# Antibody Fv substitutions against an ABM domain-containing protein

Target: MILEVAVLDVIAGRTPQFEINFNMAKKLISSIEGFADLQLQRCLEQPNRYILLVNWDTLESHTTGFRQSAVYQEWKKLLHEFYNPFPVVQHYELINEA

Starting Fv, numbered sequentially along each chain: VH: EVQLVESGGGLVQPGGSLRLSCSASGFTFRRRAMHWVRQVPGKGLVWISFTSAQDFADAYADSVRGRFIISRDNAKNTLYLEMNNLRGEDTAVYYCARSATHSSDWGQGTLVTVSS VL: DIQLTQSPDSLAVSLGERATINCKSSQSLSNSNKKYLLLNWYQQRPGQPPRLLIHWNSKRASGVPDRFSGSGFGTDFTLTITSLQAEDVAIYYCQQYNFAKYTFGQGTKLEIK

All structures and binding outcomes described here are computational predictions, not measurements.

## VL W56L

VL W56, in CDR-L2, lies against target E60, T64 and G65. Given W56L, the model expects weaker binding, so the starting design remains the parent.

Leucine still reaches E60 and T64 but loses G65, and VL F99 loses target E74. Glycine leaves a flat patch on the helix, which a broad indole ring probably covers better.

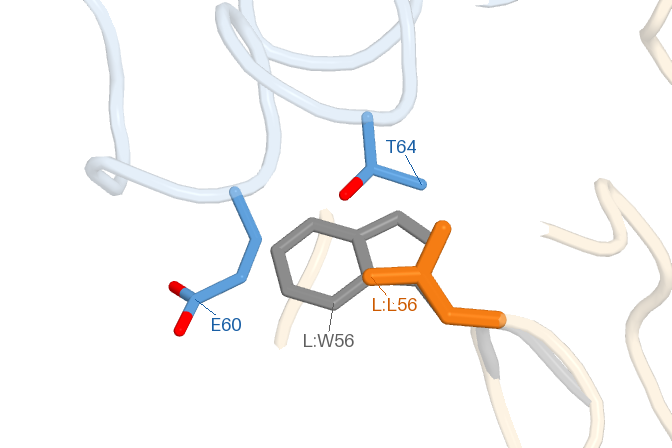
VL W56L near target E60 and T64, with the old side chain (overlaid on the new pose) in gray, the new one in orange and target residues in blue. Only one of the repeated predictions is pictured each time, with dashes for its possible hydrogen bonds; a bond that most other predictions lack is treated as absent in the text.

## VH R32Y and A33K

In CDR-H1, VH R32 forms a salt bridge with target D57, while VH A33 has no stable contact. Under R32Y and A33K, the predicted interface becomes stronger, and this variant becomes the parent.

Y32 only grazes target M1 and D57. K33, however, forms a salt bridge with target E33, packs against target S31 and hydrogen bonds to its backbone. These new contacts plausibly outweigh the lost bridge, though neither substitution is tested alone.

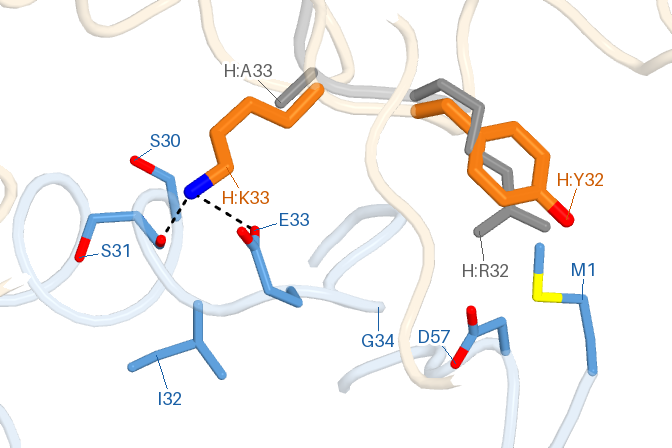
VH R32Y and A33K near target M1, S31, E33 and D57.

## VH F50S

VH F50, in CDR-H2, rests against target S31. Predicted binding after F50S is greatly reduced, and the parent stays.

The model cannot place the variant on the target with confidence. Removing the ring may leave a cavity that unsettles the neighboring loops.

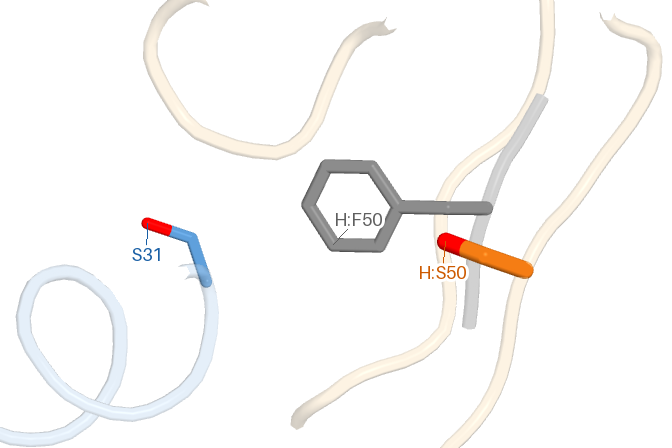
VH F50S near target S31.

## VH F50Y and VL N31P

VH F50 contacts target S31, whereas VL N31, in CDR-L1, has no consistent partner in this parent. With F50Y and N31P, modelled binding is essentially unaffected, and neither is kept.

Y50 preserves the S31 contact and P31 stays unengaged, while VH R31 loses its salt bridge to target D37. Set beside the serine variant, this suggests that position 50 needs the bulk of a ring.

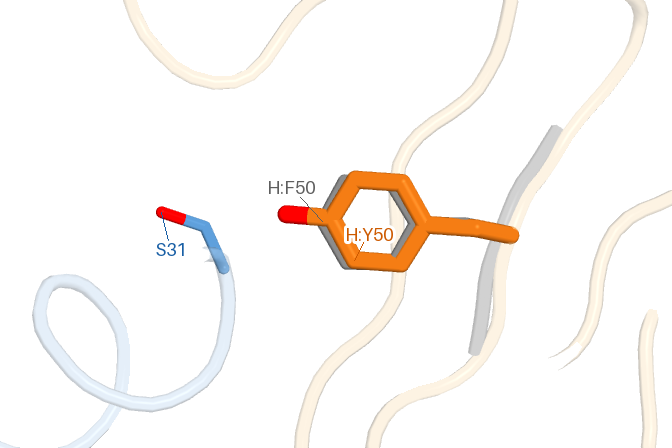
VH F50Y near target S31.

## VH A57D and T101I

VH A57 touches target K27. VH T101, in CDR-H3, hydrogen bonds to target D57, S61 and the backbone of E33. Given A57D and T101I, the model expects sharply diminished binding, so both are dropped.

No reliable pose emerges. Isoleucine lacks threonine's hydroxyl and adds bulk in a polar site, a likely cost. Aspartate might have paired with K27, but its effect cannot be separated out.

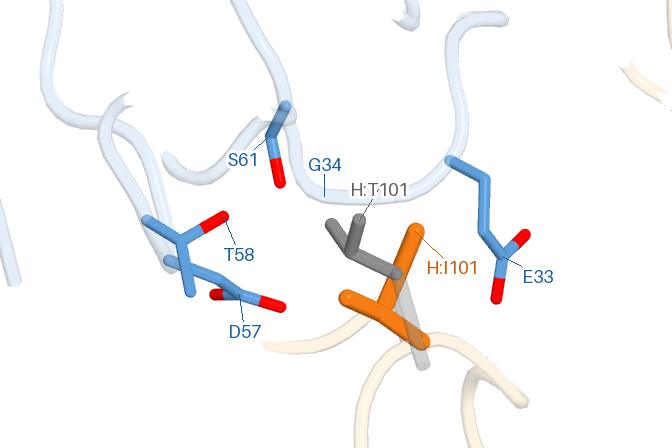
VH T101I near target E33, D57 and S61.

## VH R30K and VL K35N

Both positions are peripheral: VH R30 brushes target A36, and VL K35 brushes target Q68. Under R30K and K35N, the computed interface becomes stronger, and both pass into the new parent.

K30 still only skims A36, and N35 has no persistent contact. The contacts do not explain the gain.

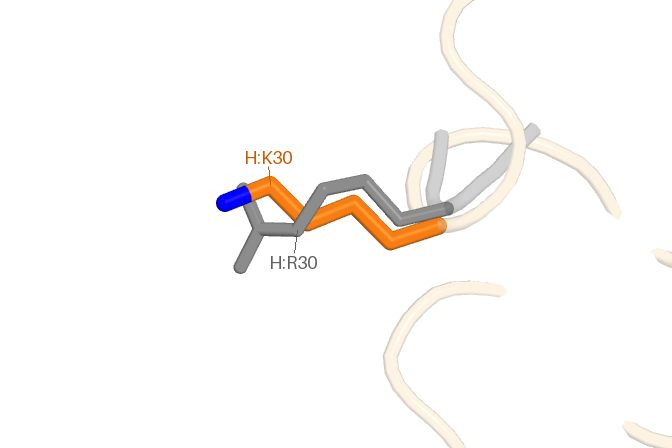
VH R30K, with no target residue close enough to draw.

## VH Y32W

VH Y32 makes light contact with target M1 and D57. Predicted binding after Y32W is reduced, so tyrosine stays.

Tryptophan packs more fully against both residues, yet more contact does not help. The larger ring may crowd the charged D57, which VH T101 also binds.

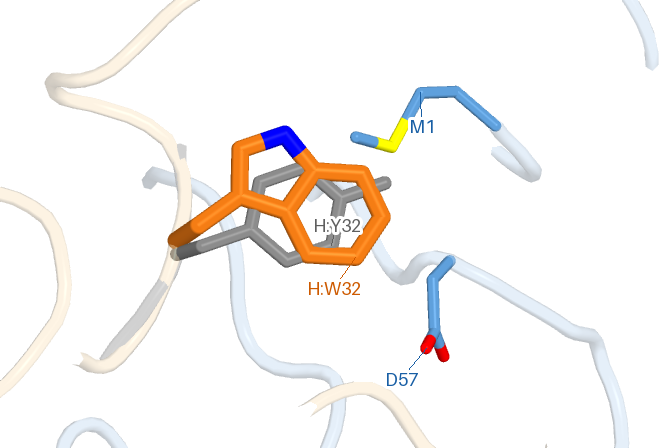
VH Y32W near target M1 and D57.

## VH T101V

VH T101 hydrogen bonds to target D57, S61 and the E33 backbone. With T101V, predicted binding suffers, and the parent is retained.

Valine packs against E33 and S61, but only the hydrogen bond from its own backbone to D57 survives. Because valine is nearly threonine's shape, the loss points to the hydroxyl, which isoleucine also lacks.

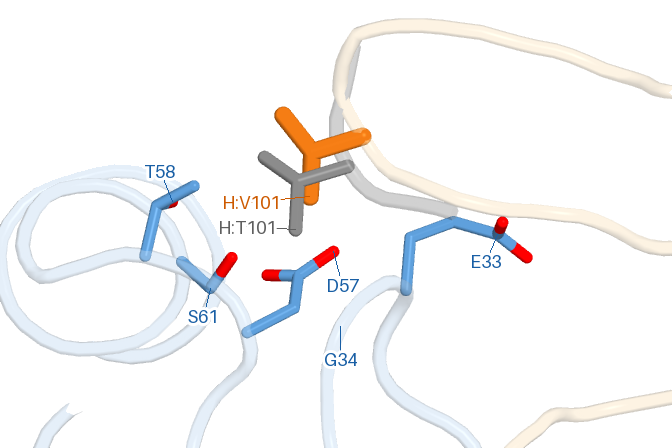
VH T101V near target E33, D57 and S61.

## VH R31L and S52Y

VH R31 lies along target M1 and A36 and forms a salt bridge with D37. VH S52 sits against target S30. Given R31L and S52Y, the model expects much weaker binding, and neither is adopted.

The complex has no dependable pose. Leucine cannot pair with D37, and tyrosine may not fit the space serine occupies. Either could be responsible.

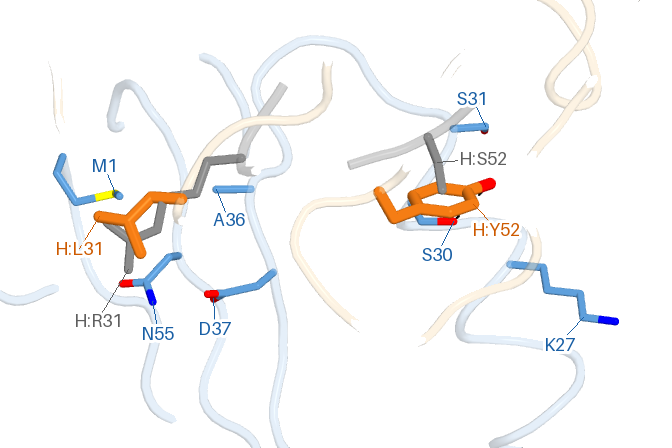
VH R31L and S52Y near target M1, S30, A36 and D37.

## VL L37I and Y97I

VL L37 packs against target T64 and Q68, while VL Y97, in CDR-L3, just reaches target E33. Under L37I and Y97I, the modelled interface is about as strong as before, so the parent stands.

I37 loses its hold, and I97 remains marginal. Neighboring VL Y36 now packs against target T64 and G65 and hydrogen bonds to the G65 backbone, which may compensate.

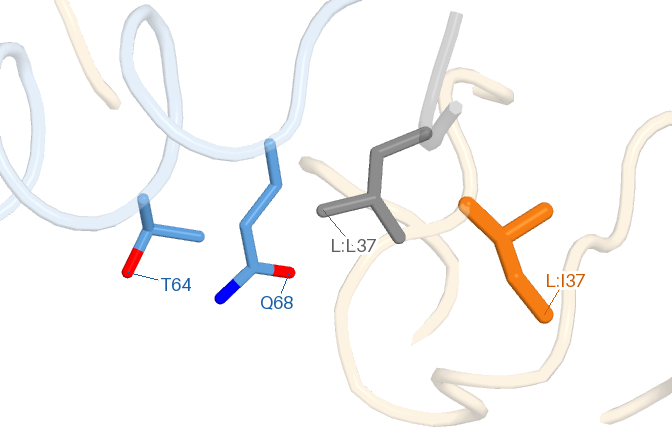
VL L37I near target T64 and Q68.

## VL Y97R

VL Y97 sits at the edge of target E33. Predicted binding after Y97R is about unchanged, and the substitution is not kept.

Arginine forms a salt bridge with E33, but VL Y102 loses its hydrogen bond to that residue. Already paired with VH K33, this glutamate seems to swap partners for little net gain.

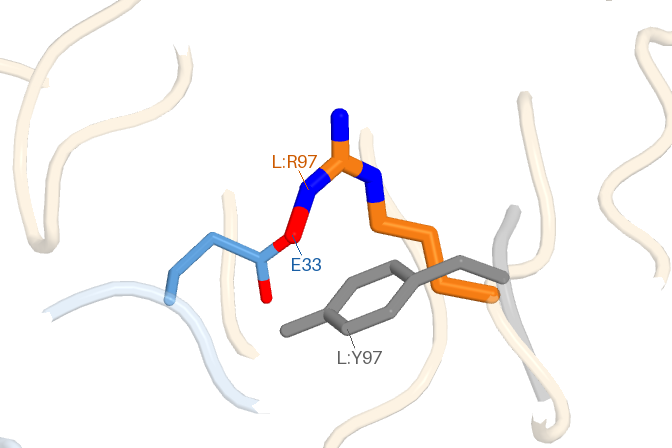
VL Y97R near target E33.

## VH R31K and S99N

VH R31 contacts target M1, A36 and D37, and VH S99 hydrogen bonds to target E33. With R31K and S99N, computed binding suffers, so both are discarded.

The new residues keep those contacts, and others appear, including a salt bridge from VL K59 to target E60. However, VH T101 loses its bond to the E33 backbone. That bond may matter more, though the cause remains uncertain.

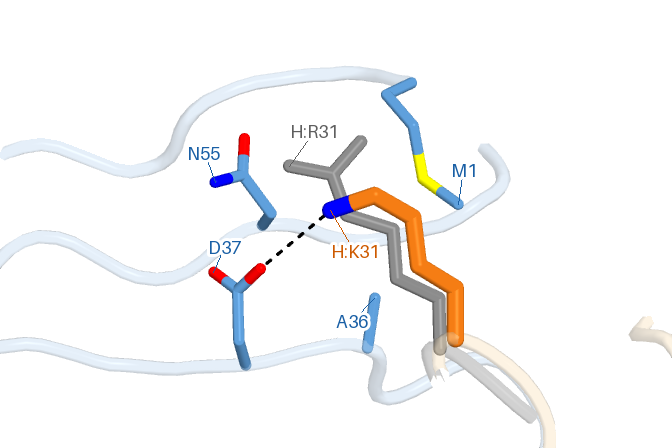
VH R31K near target M1, A36 and D37.

## VH F56L

VH F56, in CDR-H2, packs against target S30 and F35. Given F56L, the model expects improved binding, and the variant becomes the parent.

Leucine keeps both contacts, and elsewhere VL N35 gains a hydrogen bond to target Q68. A smaller hydrophobic side chain may let the Fv settle more comfortably against the target.

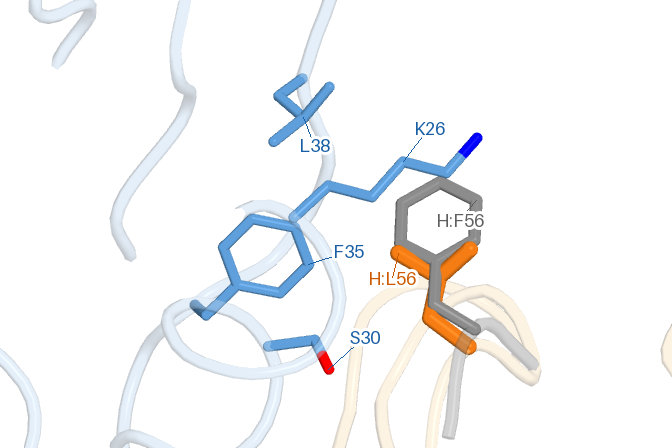
VH F56L near target K26, S30, F35 and L38.

## VH S52D

VH S52 nestles against target S30 and hydrogen bonds to it. Under S52D, the predicted interface becomes far weaker, and serine stays.

Aspartate keeps the S30 contacts, but VH R31 loses its bridge to target D37, VH Y32 loses target M1, and VH A53 loses target F35. A larger, charged group probably displaces its neighbors. Together with the tyrosine variant, this suggests a tight site.

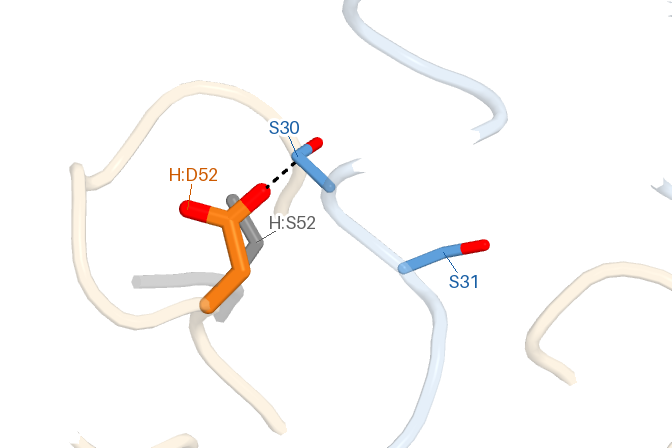
VH S52D near target S30 and S31.

## VH A53I and L56T

VH A53 packs against target F35 and A36, and VH L56 against target S30 and F35. Predicted binding after A53I and L56T is greatly reduced, so the parent is kept.

The model finds no convincing pose. Isoleucine may be too bulky at 53, and threonine too short and polar to cover F35. Their effects cannot be told apart.

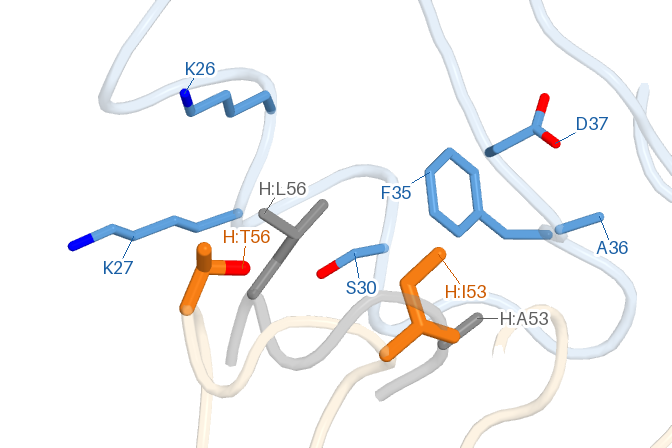
VH A53I and L56T, overlaid on the parent's pose, near target S30, F35 and A36.

## VH Q54N and VL L37N

VH Q54 hydrogen bonds to the backbone of target A36 and lies against D37. VL L37 contacts target T64 and Q68. With Q54N and L37N, modelled binding suffers heavily, and neither is carried forward.

The shorter N54 keeps the hydrogen bond but misses D37, and N37 disengages. VL Y36 takes over T64 and Q68, but VL N35 loses its Q68 bond and VL F99 loses target V71. Since the L37I variant loses the same position 37 contacts without a net penalty, these wider losses may matter more.

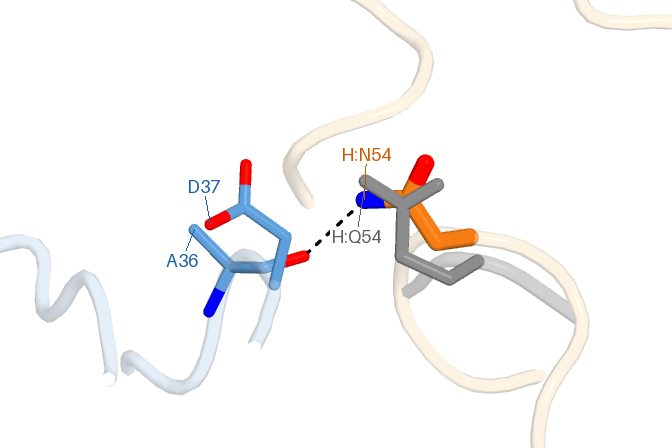
VH Q54N near target A36 and D37.

## VH R31S and K33L

VH R31 and K33 form salt bridges with target D37 and E33, respectively. Given R31S and K33L, the model expects diminished binding, and the parent stays.

VH S31 touches only target A36, and VH L33 only target S31. Both bridges vanish, along with the bond from VH T101 to the E33 backbone. Losing positive charge opposite these acidic residues is the likely cause.

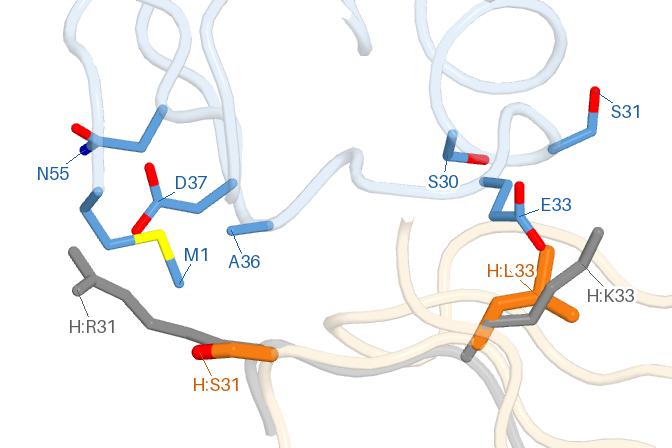
VH R31S and K33L near target S31, E33, A36 and D37.

## The best design and what the target favors

The best design carries VH R30K, R32Y, A33K and F56L, plus VL K35N. Its modelled interface is confident, and it is predicted to bind far better than the starting Fv.

Final Fv: VH: EVQLVESGGGLVQPGGSLRLSCSASGFTFKRYKMHWVRQVPGKGLVWISFTSAQDLADAYADSVRGRFIISRDNAKNTLYLEMNNLRGEDTAVYYCARSATHSSDWGQGTLVTVSS VL: DIQLTQSPDSLAVSLGERATINCKSSQSLSNSNKNYLLLNWYQQRPGQPPRLLIHWNSKRASGVPDRFSGSGFGTDFTLTITSLQAEDVAIYYCQQYNFAKYTFGQGTKLEIK

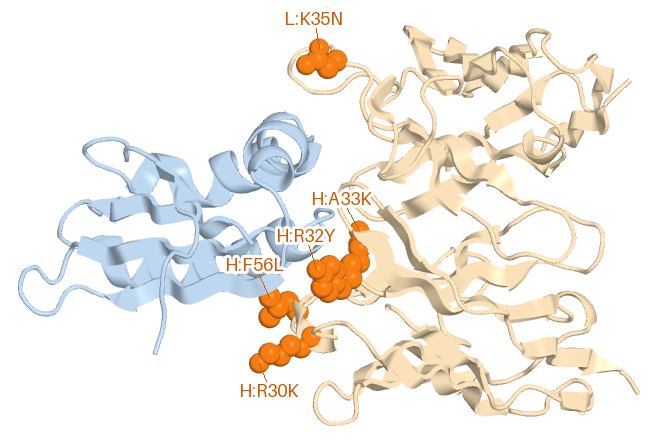
The whole final complex, with the target in pale blue, the Fv in pale orange and side chains that differ from the start as orange spheres.

The predictions favor an interface carried mainly by VH. Arginine at VH 31 and lysine at VH 33 meet target D37 and E33, while threonine at VH 101 links target E33, D57 and S61. Around target S30 to D37, the favored set is an aromatic ring at VH 50, small residues at 52 and 53, glutamine at 54 and leucine at 56. On VL, tryptophan at 56 covers target E60, T64 and G65.

The predictions argue against removing the VH 101 hydroxyl, shrinking VH 50 or VL 56, putting tryptophan at VH 32, and adding bulk or charge at VH 52. Support for the choices at VH 31, 33, 53 and 54 is less direct, because those positions change only in paired substitutions. Another positive charge aimed at target E33 brings no predicted gain.